A minibinder for an SCP-2 sterol transfer family protein

The surface that this binder covers is made mostly of loops, rich in proline and other nonpolar residues, together with a few strand residues that include lysines. It belongs to an SCP-2 sterol transfer family protein from Actinomycetes.

Target sequence: MSTDGSWQLDIESPLGKQSLWVELTEEGEKLIGKARANGQVIDPDIIDGEMVGDVAAWKIKCRKPVPLTMKITVTVNGDTMTGKAKPGMFGTFPVTGRRV

Starting binder, 75 residues: SPAAAAEMAEEEEILRDQEAVARKYAGHVEFASRVRGLVARMKEALKSTSEEGRRERKRVTREMRELIPRFLRSQ

In silico complex, binder last:
């Protein structure tokens, strides 16, 4: 299964649902790409992207409303992703994603 | 242990985020002062591998997790 392409991720948190759009490209065991979020200001370049089997992981630096590093870890299955998002110290929340 | 080392690495990343919050909101004197106090506690607690040190790091993190959203809602 290719992780390449465009994805919309939805993150469920106590403060509501957030959406993240990410363009991913696999280069061996690495993932590179760019991301955009609604309601947050982020550095668009993903960092530390990697694939291990069907598990994709990467980080995004968020600047507003507070600076933090969001860690994403998902299992890729066809056109869906399921997993967890960790926005800095603020907990770990479920994430689902769909290829767009 | 690998697990303990991974946990402390994560706690150091949290410290960097906490420091960035203090810088970003430096103009909010009372809030920034409270954040810097928690940063100092975190730095001290990171010097220890004891269970007491670990508990303090978790306490600081919990206090920051409560403080920041409360401040943001007041803005």
């Amino acid at each position: 299964m290719s992780t390449d392409g465009s994805w919309q991720l939805d993150i469920e948190s106590p403060l509501g649902k957030q959406s993240l759009w990410v363009e991913l490209t696999e280069e061996g065991e690495k993932l590179i790409g760019k991301a955009r979020a609604n309601g947050q200001v982020i550095d668009p370049d993903i960092i530390d992207g990697e694939m291990v089997g069907d598990v994709a992981a990467w980080k995004i630096k968020c600047r507003k409303p507070v600076p933090l590093t969001m860690k994403i870890t998902v299992t890729v299955n066809g056109d869906t992703m399921t997993g967890k998002a960790k926005p800095g110290m603020f907990g770990t929340f479920p994430v689902t994603g769909r290829r767009v | 242990s690998p697990a303990a080392a991974a946990e402390m690495a994560e706690e150091e990343e949290i410290l960097r985020d906490q420091e960035a919050v203090a810088r970003k909101y430096a103009g909010h004197v009372e809030f920034a002062s409270r954040v810097r106090g928690l940063v100092a506690r975190m730095k001290e607690a990171l010097k220890s591998t004891s269970e007491e040190g670990r508990r303090e790091r978790k306490r600081v993190t919990r206090e920051m997790r409560e403080l920041i959203p409360r401040f943001l809602r007041s803005q």

All structures and effects on binding described here come from computational prediction, and none is measured.

The binder meets two main target loops, one around V66 and P67, the other around M89 and F90. On binder helix 1, A20 and V21 lie against target P67, I14 and Q18 touch target M89, and E10 and E13 form salt bridges with target K86 and K71. On helix 3, M64, R65, I68 and P69 gather around target M89 and F90. Each trial mutates the template, meaning the best design so far.

Trial 1 makes L72I, which is disfavored by the calculation. Both isomers reach from helix 3 to target P65 and V66, so these contacts do not explain the result. Elsewhere, binder K24 comes close to target K64, and repulsion between the two may contribute.

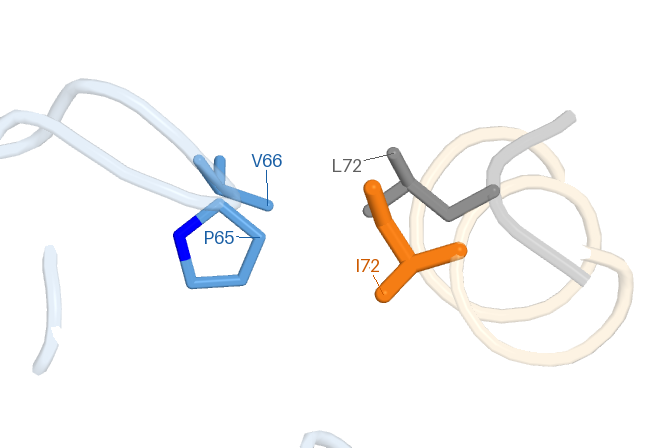
L72I beside target P65 and V66, with the old side chain gray, the new one orange and target residues blue. The close-ups each come from a single predicted structure, whose polar contacts are dashed; only those that persist from model to model count as bonds in the text.

In trial 2, K24M is strongly favored and enters the template. The lysine on helix 1 only grazes target R63, K64, P65 and P67, whereas methionine settles against K64 and P67. The gain could come from this packing, from removing a positive charge beside two basic target residues, or from both.

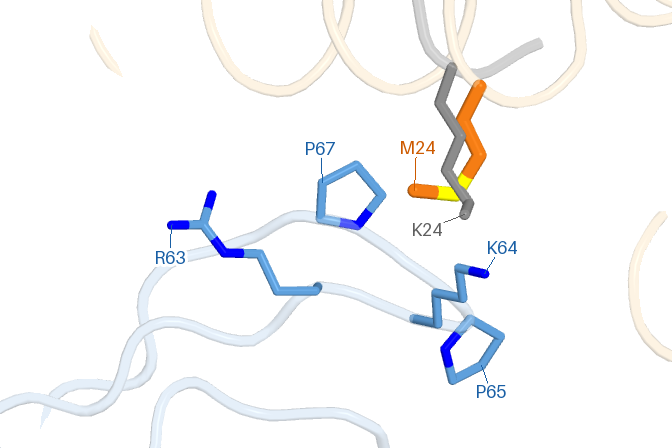
K24M with target R63, K64, P65 and P67.

Trial 3 combines V21I, R65F and P69V, and the calculation strongly disfavors the set. I21 adds target V66 to its contact with P67. F65 still touches target F90, but gives up arginine's packing and backbone hydrogen bond with target M89, while V69 loses target F90. New contacts from binder L72 to target L15 and from binder R73 to the backbone of target P14 do not make up the difference. The cost cannot be assigned to any one mutation.

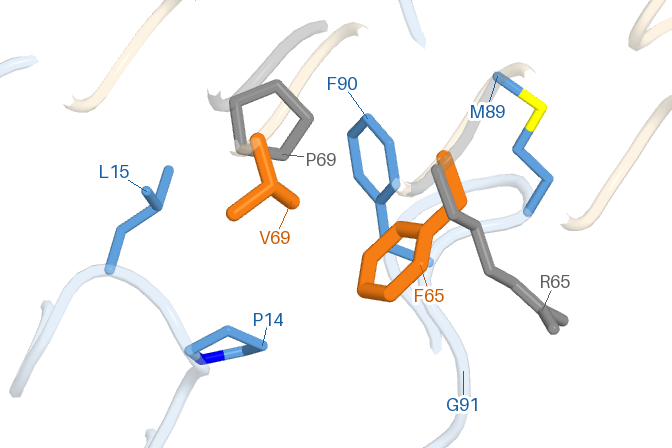
R65F and P69V with target P14, L15, M89 and F90.

R65P, in trial 4, is strongly disfavored. The proline cannot be placed reliably, so its contacts are unknown. It cannot donate arginine's hydrogen bond to target M89, and it lacks the backbone NH that a helix uses, so it may also disturb helix 3.

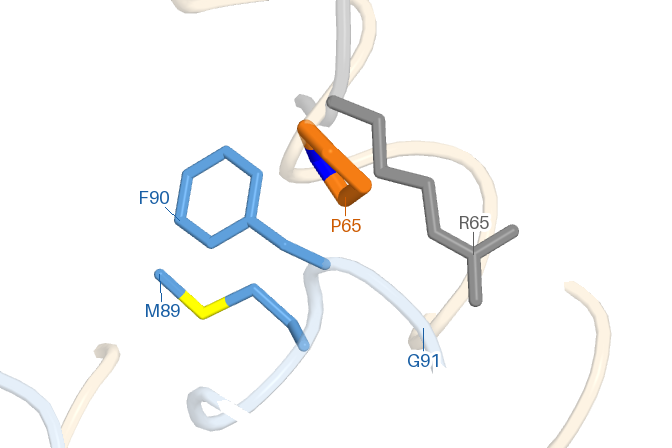
R65P with target M89, F90 and G91.

Trial 5 brings I14N, Q18M and V21T to helix 1; the combination is favored, and all three are carried forward. Positions 14 and 18 both stay on target M89, but the polar and nonpolar side chains trade places. T21 meets target P67 more lightly than valine does. Binder P69 gains target P14, and D17 leaves target L68. Flexible, nonpolar M18 may suit the target's methionine, although the trial does not separate the three effects.

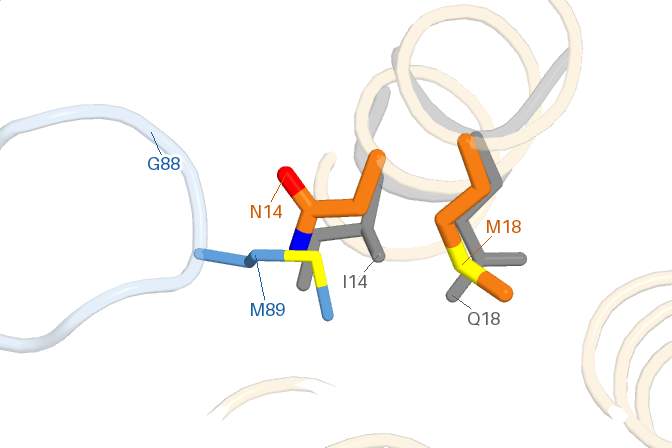
I14N and Q18M beside target G88 and M89.

Trial 6 tests I68V, which the calculation favors, so valine joins the template. This helix 3 residue keeps its contact with target F90 with one carbon fewer, while binder P69 loses its own contact with that ring. A smaller side chain perhaps lets the helix sit more comfortably against the loop.

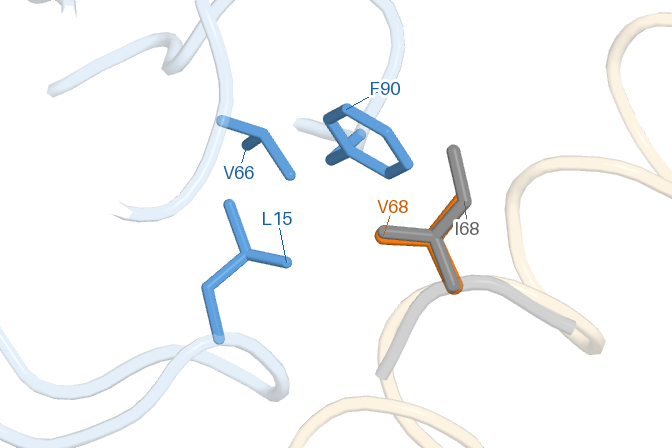
I68V among target L15, V66 and F90.

M64Y, the mutation of trial 7, is disfavored. Methionine on helix 3 touches target M89, and tyrosine reaches F90 as well. Binder V68 and P69 also gain contacts, with target V66 and F90 respectively. More contact evidently need not improve predicted binding, and the rigid ring may fit less well than a flexible chain.

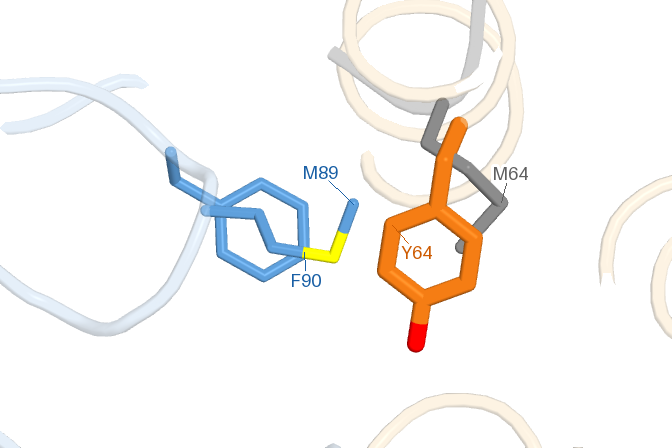
M64Y beside target M89 and F90.

Trial 8 makes N14Q, M18R and L72F, which together are disfavored. Q14 stays on target M89. R18 lies against target M89 and F90 and hydrogen-bonds to the P67 backbone, while F72 keeps target V66 but loses P65. Helix 1 gains salt bridges, yet binder E13 loses a hydrogen bond to target T69 and R65 comes off target F90. Placing a charge among nonpolar residues may be costly, but that is only one possible cause.

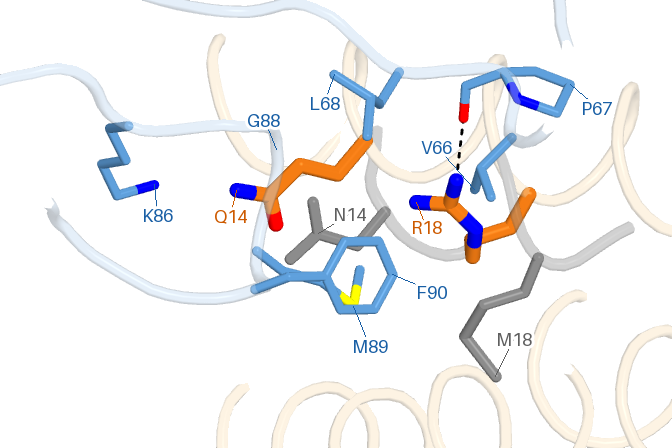
M18R and N14Q with target residues including P67, M89 and F90.

In trial 9, the calculation disfavors N14L. Leucine touches target M89 just as asparagine does, but binder M18, a helical turn away, loses that contact. The two side chains may compete for the same methionine, at a cost not repaid by new contacts from E10 to target K71 and from V68 to target V66.

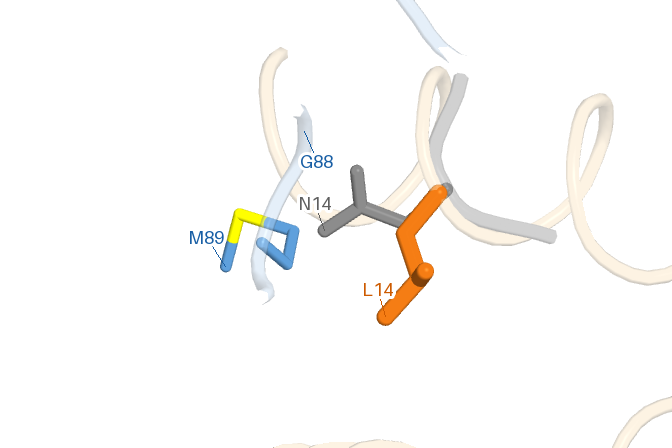
N14L beside target G88 and M89.

Trial 10, D17L, is neither favored nor disfavored, and the template keeps aspartate. This helix 1 position exchanges target P67 for a broader patch of target L68, G88, M89 and F90. Binder E13 loses its hydrogen bond to target T69, which might offset the added nonpolar packing.

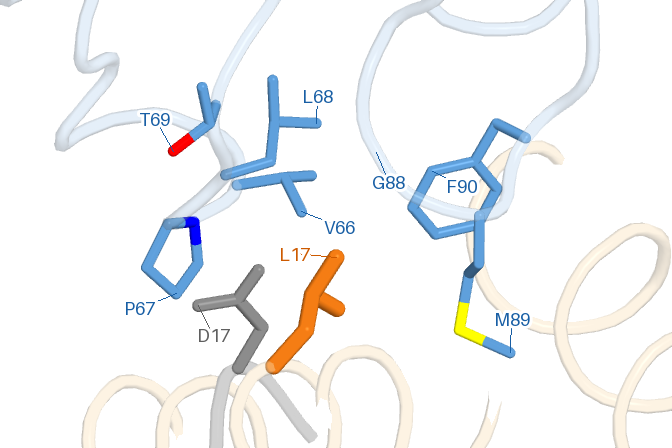
D17L with target residues including P67, L68, G88, M89 and F90.

Trial 11 applies L72I to the present template, and the calculation is indifferent, so leucine stays. Contacts with target P65 and V66 persist, while binder V68 picks up target V66 and P69 picks up target F90. The contrast with trial 1 shows that a mutation's effect can depend on the surrounding sequence, which here no longer includes K24.

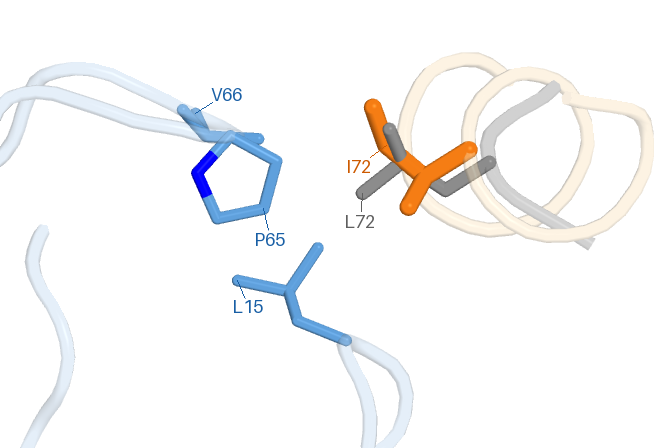
L72I with target L15, P65 and V66.

M24V, in trial 12, comes out about level with the template and is not kept. Valine touches target K64 and P67 as methionine does, with some contacts shifting elsewhere. A long side chain appears unnecessary here.

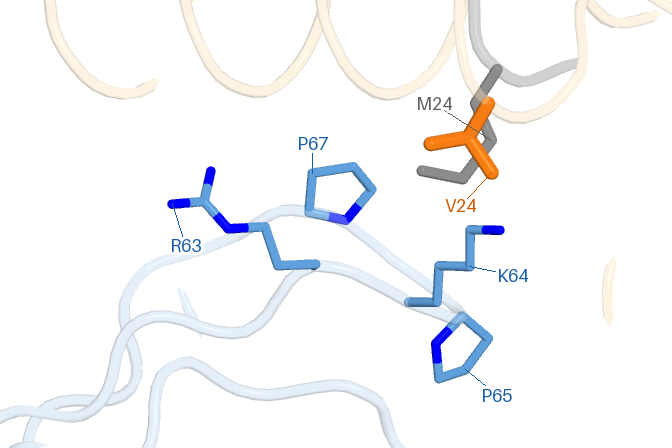
M24V with target R63, K64, P65 and P67.

Trial 13 makes A4E, which is neutral and is left behind. Neither residue, near the start of helix 1, has a lasting contact with the target, so the added charge presumably lies too far away to matter.

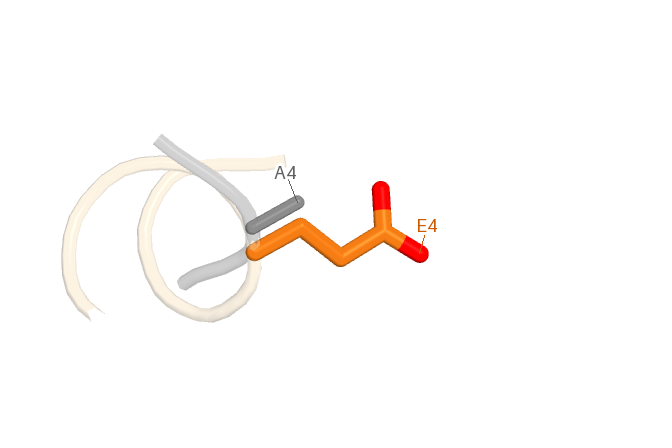
A4E, with no target residue near enough to be drawn.

In trial 14, M24A is neither favored nor disfavored, and methionine remains. Alanine gives up target K64 and P67, and the binder also loses the E13 hydrogen bond to target T69 and the D17 contact with target P67. Packing at position 24 therefore seems dispensable.

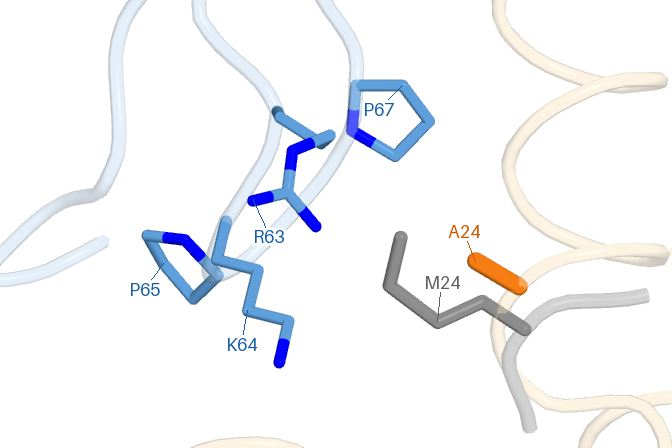
M24A with target R63, K64, P65 and P67.

Trial 15 tests M24D, and the calculation shows no preference, leaving the template unchanged. Aspartate only brushes target R63 and P67. Since methionine, valine, alanine and aspartate all fare alike, the large gain in trial 2 most plausibly comes from removing lysine's positive charge. An opposite charge brings no evident bonus.

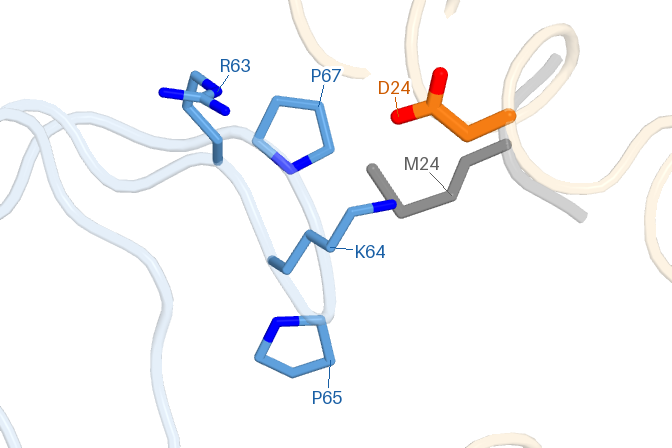
M24D with target R63, K64, P65 and P67.

E10Q, in trial 16, makes no appreciable difference and is not adopted. A salt bridge from helix 1 to target K86 gives way to a hydrogen bond with target K71. One polar contact can apparently stand in for the other.

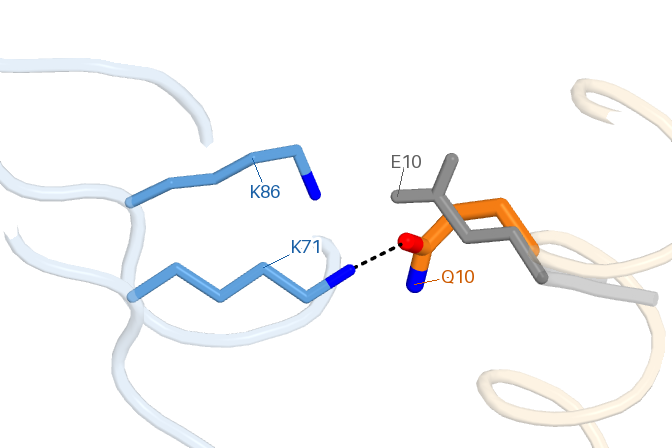
E10Q with target K71 and K86.

Trial 17 combines E13W, M64V and P69K, a set strongly disfavored by the calculation. W13 loses the hydrogen bond to target T69, and binder K69 lacks proline's contact with target P14. V64 still touches target M89, but nearby binder T61 no longer does. With losses on both helices, no single mutation can be blamed.

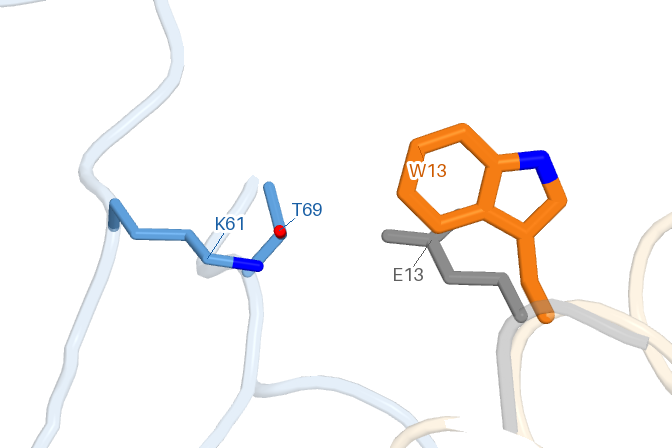
E13W with target K61 and T69.

In trial 18, V68Y is strongly disfavored. Tyrosine keeps target F90 and adds V66, and binder D17 gains target L68, but L72 loses target P65 and E13 its hydrogen bond to target T69. Taken with the preference for valine over isoleucine, this suggests limited room at binder position 68.

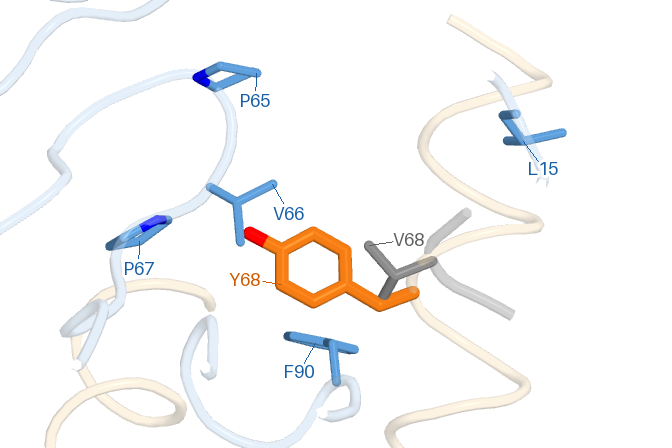
V68Y among target L15, P65, V66, P67 and F90.

Trial 19 makes E10Y, M24V and R65Y, and the calculation strongly disfavors them as a group. Y10 hydrogen-bonds to target K86 and the G88 backbone, and V24 retains target P67. Y65 keeps target F90 but loses both the packing and the hydrogen bond with M89; among other shifts, binder T61 also leaves that methionine. M24V alone is neutral, and every variant lacking R65 fares much worse, so R65Y is the likeliest cause, though it is not isolated here.

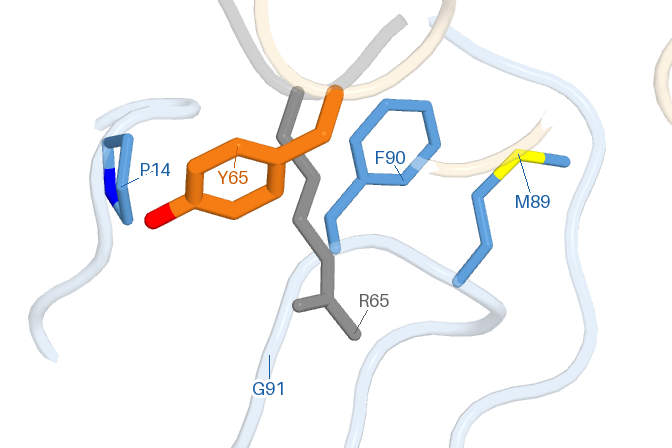
R65Y with target P14, M89, F90 and G91.

The best design overall is the template from trial 6, carrying I14N, Q18M, V21T, K24M and I68V. It is strongly favored over the start, and its interface is predicted with confidence.

Final binder: SPAAAAEMAEEEENLRDMEATARMYAGHVEFASRVRGLVARMKEALKSTSEEGRRERKRVTREMRELVPRFLRSQ

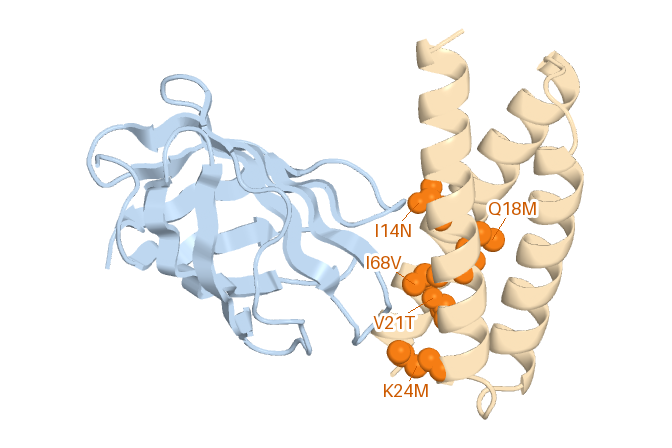
The whole final complex, with the target pale blue, the binder pale orange and side chains that differ from the start as orange spheres.

The predictions favor a binder that surrounds target M89 and F90 while resting on the loop from target P65 to P67. On binder helix 3, they favor arginine at 65, which both packs and hydrogen-bonds to the target backbone, a small nonpolar valine at 68 and a flexible methionine at 64, with leucine or isoleucine at 72. On helix 1, they favor N14, M18 and T21 as a set, while A20 and Y25 meet the proline-rich loop but remain untested. Position 10 accepts glutamate or glutamine, and position 24 accepts varied neutral or acidic side chains. The choices predicted to weaken binding are lysine at 24, leucine at 14 beside M18, a bulky tyrosine at 64 or 68, and proline or, probably, an aromatic ring in place of R65.